Binder changes on the helical surface of tetratricopeptide repeat protein 1

The target is tetratricopeptide repeat protein 1, from Chordata; the chain shown may be one domain of it.

Target sequence: MLSTSYTQALQICPACFRKERSILFSNRGAARLKQDKMDSAIADCSKAIVLNPDYIRAILRRAELYEKTEKLDEALADYKSVLERDPSVPQVREACMRLPRQIEERNERLKEEMLGKLKDLGNLVLRPFGLSTANFQVNKDSTSGSYSINFVQNPNNNNR

Starting binder: EEKEKAAESMKEFMEFARIFLQILIKMGSGNEKYREEVMELIKEFYEEFDELEKSAARMEALAEEEEDDDDDDDDDDD

Co-folded model of the target and the binder:
Amino acid sequence: MLSTSYTQALQICPACFRKERSILFSNRGAARLKQDKMDSAIADCSKAIVLNPDYIRAILRRAELYEKTEKLDEALADYKSVLERDPSVPQVREACMRLPRQIEERNERLKEEMLGKLKDLGNLVLRPFGLSTANFQVNKDSTSGSYSINFVQNPNNNNR
Amino acid sequence: EEKEKAAESMKEFMEFARIFLQILIKMGSGNEKYREEVMELIKEFYEEFDELEKSAARMEALAEEEEDDDDDDDDDDD
Repeated sequence: MLSTSYTQALQICPACFRKERSILFSNRGAARLKQDKMDSAIADCSKAIVLNPDYIRAILRRAELYEKTEKLDEALADYKSVLERDPSVPQVREACMRLPRQIEERNERLKEEMLGKLKDLGNLVLRPFGLSTANFQVNKDSTSGSYSINFVQNPNNNNR
Repeated sequence: EEKEKAAESMKEFMEFARIFLQILIKMGSGNEKYREEVMELIKEFYEEFDELEKSAARMEALAEEEEDDDDDDDDDDD
């Protein structure tokens, strides 16, 4: 496997050969991507970038790996880093325009999931007090996007 | 300014969610029934909270850098 060959080369390459080592790490990262070993590929690209911070190809590969693993904030940061070094890369400019909205959409989904977990937790821990998630009404203001939770003493039960 | 209002709204959500979780944890303390399910929900909540908090911090930092660069660039020549 190519990743094994790069690992063997790294074991014998002197530590003071920073640019050569950065290339070996980046190439091992590419091989690991083909093996679907995303976390290992990201780690290799990160090591290449530490050894050579201006290694555009390694930064770009890490950005693509971050995007494939749904780490959109990290991907955007790496794409912006490439854009600063080479503004002529059209795929990077496109990603920098697109990703902020994808991050907003992901963050809205995270908010909804977190509220759902709060409701589920409430069902488990509030019952000894005679309460449930029905005692909490979650509202999202569609205009401002703000969340609020209101406590209701007797939801759905009594018409007092 | 739109970005500042979005960042403020995010900070308000994060504070609200943290406080509410802390209240629920305290109310559930000492109750061993459903302990494993409770701990899993808390773990999953904090994983999502951490991701959201890091995202908000990175986006705020990026917005501040862009705002400062625009204000200080070569447009001060008279």

Every structure and every binding outcome described here is computed; none has been measured.

1. The first design makes two changes on binder helix 1, A17Y and M27S. It is predicted to bind far more weakly than the reference, which at this point is the starting design. In the reference, A17 only grazes target M114 and L118, while M27 packs against target L126. The model finds no reliable placement for the changed binder, so its new contacts cannot be read. One possible reason is that tyrosine brings too much bulk to a tight spot while serine gives up a greasy contact.

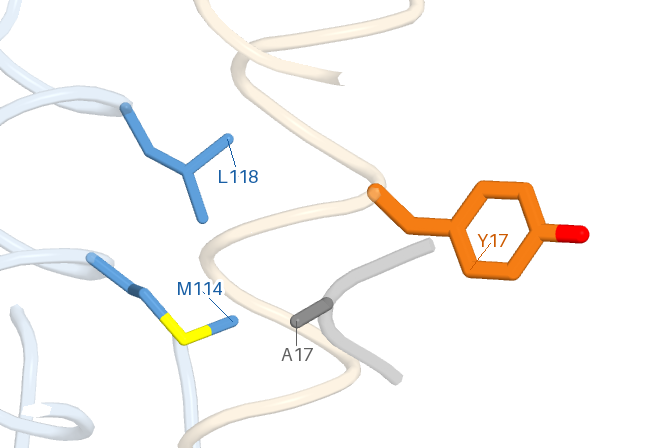
A17Y laid onto the earlier design's pose, with the old side chain gray, the new one orange, and target M114 and L118 blue. Each close-up shows one of several predicted models, with close polar atoms joined by dashes; the description keeps to bonds found in a majority of the models.

2. The next design combines S55A and R58E, both on binder helix 2. Its predicted affinity is far lower than the reference's. Before the changes, S55 hydrogen-bonds to target D73, R106 and N107, and R58 lies against target D73 and E74. Alanine cannot make side-chain hydrogen bonds, and glutamate puts negative charge beside two acidic residues, which probably hurts. The predicted pose is too uncertain to show what replaces these contacts, or to divide the loss between the two changes.

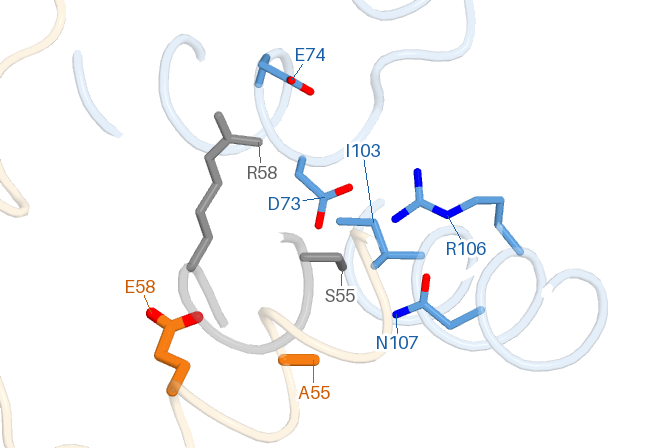
S55A and R58E laid onto the earlier design's pose, with target D73, E74, I103, R106 and N107.

3. Here M10H sits on binder helix 1 and G28V near that helix's end. The pair is predicted to be harmful. In the reference, M10 packs on target K111 and G28 lies at the edge of contact with target V125. Neither new side chain can be placed with confidence. Valine is bulkier than glycine and may crowd its surroundings, but the contacts do not settle which change matters.

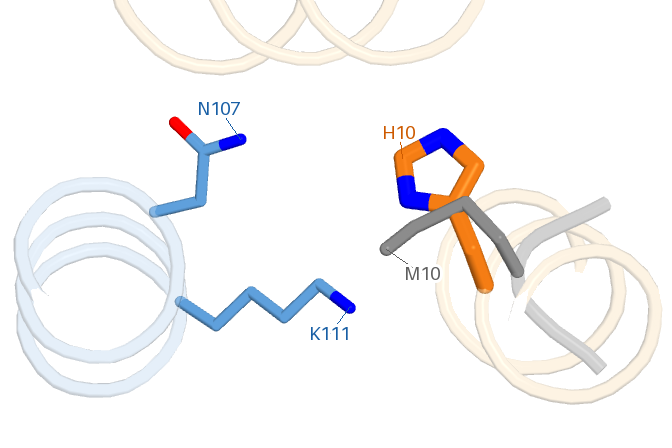
M10H beside target N107 and K111.

4. Three changes come together: E12N and L24F on binder helix 1, and E48L on helix 2. This design outperforms the reference in silico and becomes the new reference. The N12 side chain now hydrogen-bonds to the backbone of target G145. F24 keeps the contacts L24 had with target L118, L121, G122, V125 and L126. E48 had a salt bridge with target K117 but also sat near the like-charged E113; L48 instead packs on target E113 and M114. Removing that repulsion may help, though the gain cannot be assigned to any single change.

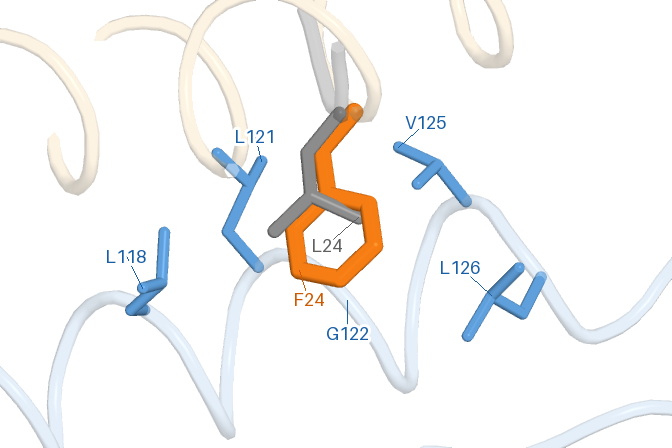
L24F among target L118, L121, G122, V125 and L126.

5. Two acidic substitutions on binder helix 2 follow, E44D and L48E. They are expected to hurt binding, and the reference stays in place. E48 recovers its salt bridge with target K117, but again lies close to target E113. D44, one carbon shorter than glutamate, still touches target K117 but no longer forms the salt bridge that E44 made. The recovered charge pair evidently does not compensate in the model, perhaps because of the nearby like charge. The two changes remain unseparated.

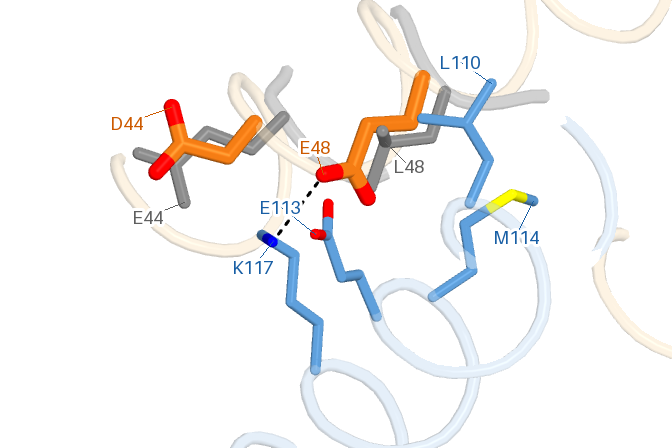
L48E and E44D near target L110, E113, M114 and K117.

6. This design carries M10D on binder helix 1 and F49Y on helix 2. Together they are predicted to stabilize the complex, so both are carried into the reference. Methionine's packing on target K111 continues with aspartate, which adds a salt bridge to the same lysine despite sitting near the like-charged E108. Y49 packs on target M114 just as F49 did. The new attraction to K111 is the likelier source of the gain, but the design does not isolate it.

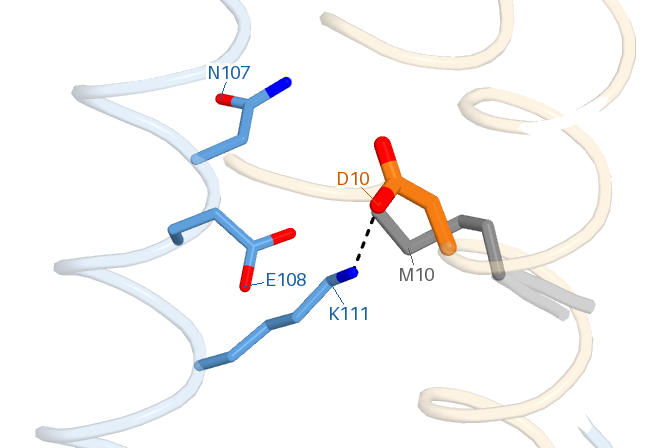
M10D with target N107, E108 and K111.

7. F20L and S29K, both on binder helix 1, are tried next. They are predicted to be harmless, leaving affinity about the same, and the reference is kept. L20 retains the packing of F20 on target L118 and I149, which suggests that a greasy side chain suffices here without an aromatic ring. Position 29 has no steady target contact with either serine or lysine.

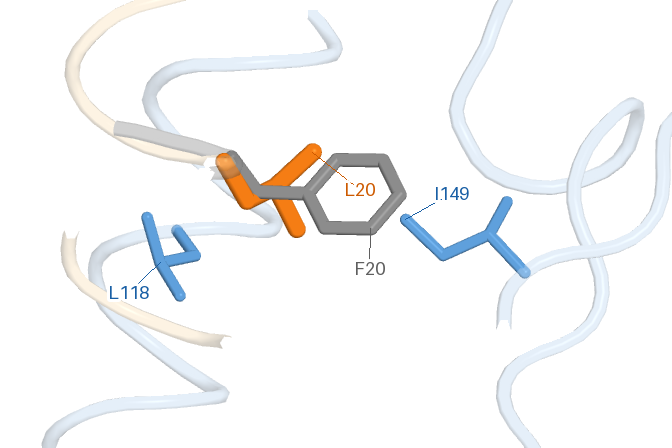
F20L against target L118 and I149.

8. Binder helix 2 takes three changes: E37R, V38L and L52A. The design underperforms the reference in silico by a wide margin. R37 packs on target L124, which E37 only grazed, and L38 keeps V38's contact with target L121. At position 52, leucine packs on target N107, L110 and K111, whereas alanine only skims L110 and M114. That lost hydrophobic bulk is the most visible local deficit, although binder Y34 also loses its hydrogen bond to target R127. The combined design cannot prove the cause.

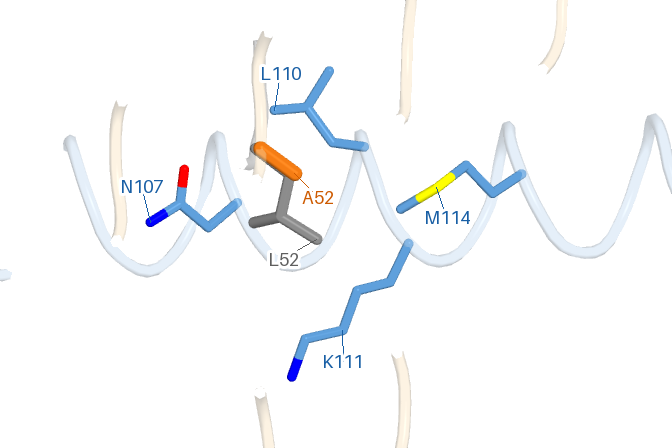
L52A near target N107, L110, K111 and M114.

9. D10I on binder helix 1 is paired with L52Y on helix 2. Predicted affinity is much lower than the reference's. D10 starts with a salt bridge to target K111, and L52 with packing on target N107, L110 and K111. Isoleucine has no charge to offer the lysine, while tyrosine is larger than leucine and may not fit its place. With no dependable pose for the changed design, both ideas stay tentative.

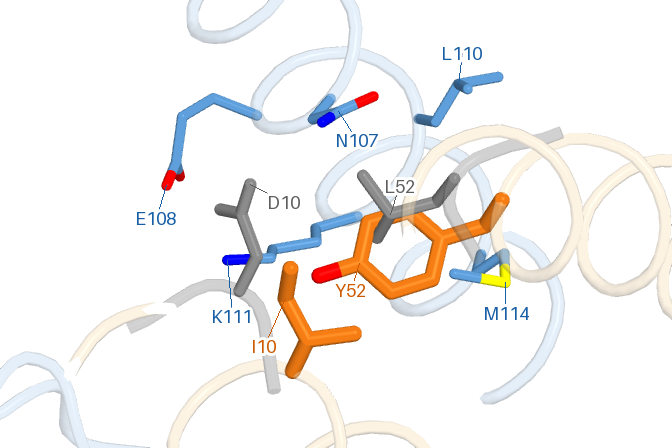
L52Y and D10I with target N107, E108, L110, K111 and M114.

10. The changes are D10E on binder helix 1, with F45L and Y49F on helix 2. The set is predicted to be neutral, and the reference stands. E10 loses steady contact with the target, including the salt bridge to K111. L45, however, keeps F45's packing on target M114 and L118 and adds K117 and L121, and F49 still packs on M114. The gains around position 45 may offset the loss at position 10.

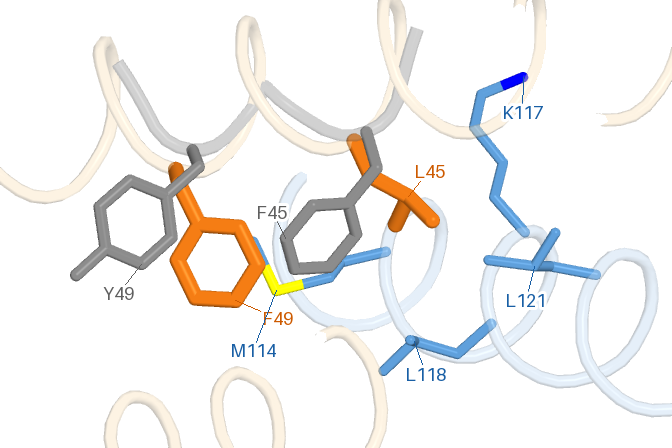
F45L and Y49F near target M114, K117, L118 and L121.

11. F24E on binder helix 1 joins L41A and E51K on helix 2. This combination is predicted to destabilize the complex severely. In the reference, F24 packs on target L118, L121, G122 and V125, L41 on target K117, D120 and L121, and E51 on target L110. Placing a charged glutamate among those hydrophobic residues is probably costly, and alanine gives up much of leucine's bulk. The new pose is unreliable, so the shares of the three changes are unknown.

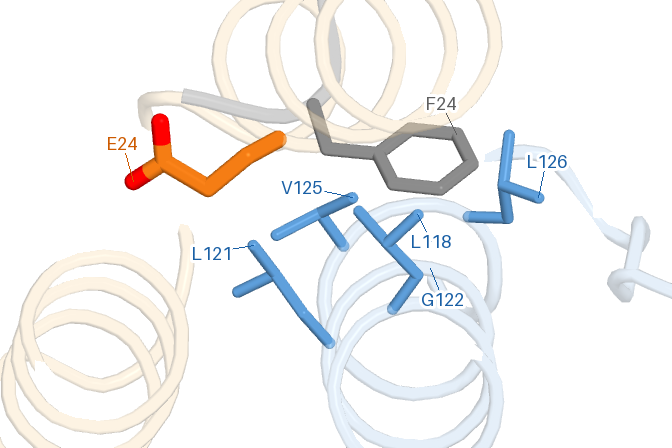
F24E laid onto the earlier design's pose, with target L118, L121, G122, V125 and L126.

12. Two phenylalanines are replaced, F13V on binder helix 1 and F45G on helix 2. Predicted affinity falls far below the reference's. F13 packs on target K111, M114, L115 and Y147; F45 packs on target M114 and L118. Valine is smaller than phenylalanine and glycine has no side chain to pack, so lost hydrophobic contact is a reasonable explanation. The model does not place the changed design well enough to test it.

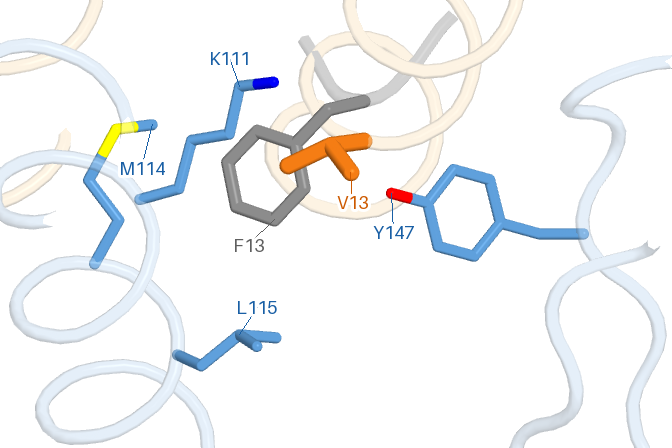
F13V laid onto the earlier design's pose, with target K111, M114, L115 and Y147.

13. Binder helix 2 receives E37K, K54H and R58I. The trio is predicted to be helpful, and the reference now includes all three. K37 packs on target L124, which E37 barely reached. H54 gains a hydrogen bond and packing with target E74, where K54 had no steady contact. I58 packs on target D73 and E74, although the arginine it replaces had the more obvious charge match. The new contacts of H54 may make up for that, but no change is tested alone.

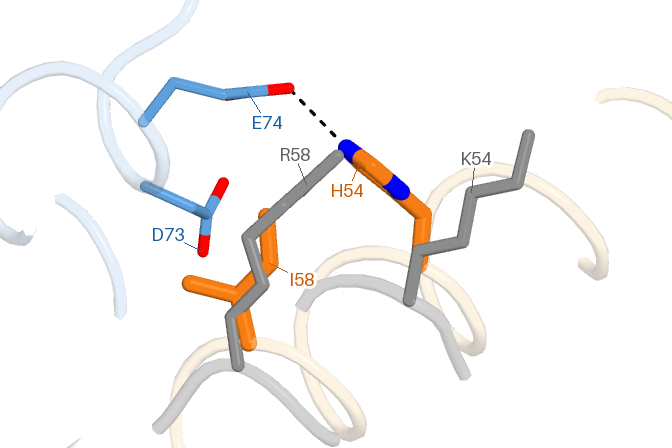
R58I and K54H with target D73 and E74.

14. A6I and S9E on binder helix 1 are combined with K33D in the loop. Predicted affinity is essentially unchanged, so the reference remains. I6 gains packing on target E104. S9's hydrogen bond to target K140 gives way to a salt bridge from E9, which also lies near the like-charged E104. That attraction and repulsion may roughly cancel. Residue 33 lacks a steady target contact before and after.

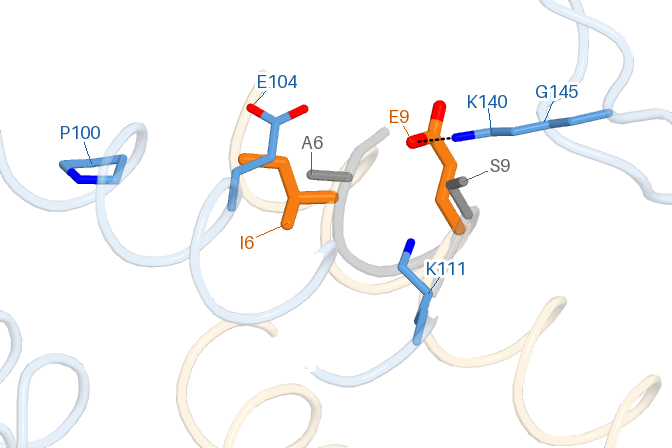
S9E and A6I near target P100, E104, K111, K140 and G145.

15. S9E on binder helix 1 appears with two loop changes, N31P and E32V. This design is expected to bind less well than the reference. E9 now packs on target S144 and G145 without contacting K140, and binder D10 loses its hydrogen bond to target N107. P31 loses N31's marginal contact with target P128, while position 32 touches nothing steadily in either design. Because S9E also occurs in a neutral combination, it cannot simply be blamed; the contacts leave the cause open.

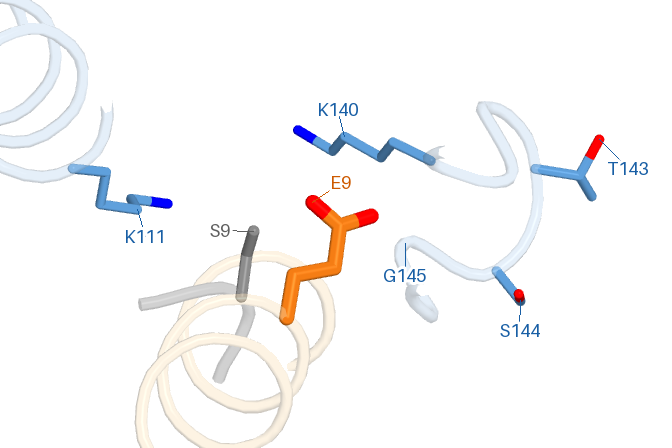
S9E with target K111, K140, T143, S144 and G145.

16. E2Q and K3L lie in the binder's opening loop, and L41T on helix 2. The design performs on a par with the reference in silico and does not replace it. L3 gains packing on target L76, K80 and P100. T41 keeps contact with target K117 and L121 but loses D120, and binder M59 no longer packs on target L76 and I103. New contacts near the start of the chain may balance those losses.

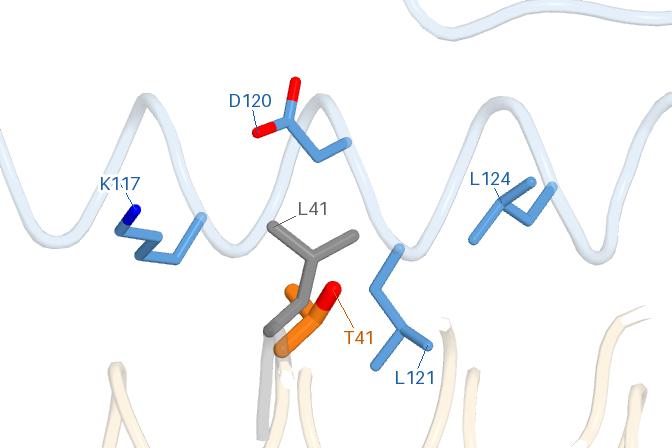
L41T near target K117, D120, L121 and L124.

The overall best is the thirteenth design, predicted to bind far better than the starting binder. It carries E12N, L24F, E48L, M10D, F49Y, E37K, K54H and R58I.

Final binder: EEKEKAAESDKNFMEFARIFLQIFIKMGSGNEKYREKVMELIKEFYELYDELEHSAAIMEALAEEEEDDDDDDDDDDD

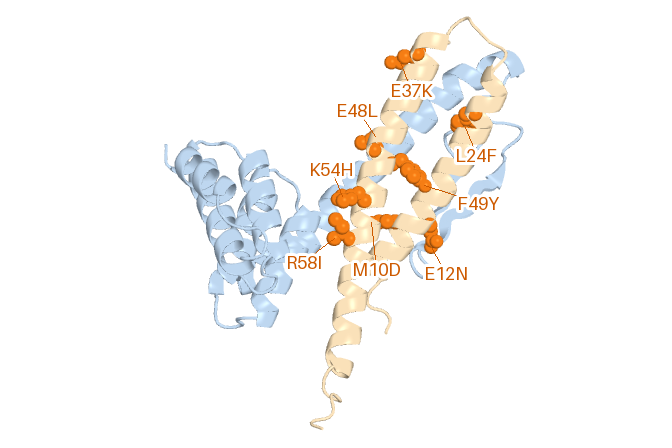
The whole final complex, with the target pale blue, the binder pale orange, and side chains that differ from the start shown as orange spheres.

For this target, the predictions favor a two-helix binder with a hydrophobic core and polar contacts at its edges. Binder positions 13, 20, 24, 45 and 52 face largely greasy target surface around L110, M114, L118, L121 and I149. Bulky hydrophobic side chains suit them: leucine is tolerated at 20 and 45, phenylalanine is favored at 24, and leucine is the safest choice at 52. Shrinking these residues or adding charge appears only in poorly ranked combinations, so the warning is reasonable but not isolated. Leucine at 48 is also favored over glutamate, which sits near target E113.

At the edges, aspartate at 10 can pair with target K111, and serine at 55 can hydrogen-bond to target D73, R106 and N107. Near target D73 and E74, histidine at 54 and isoleucine at 58 appear in the best design, while glutamate at 58 is best avoided. Lysine at 37 can reach target L124. Position 41 accepts threonine in one neutral combination, but alanine there appears only in a very poor one. These preferences come mostly from grouped changes, so single-residue tests would be needed to confirm each one.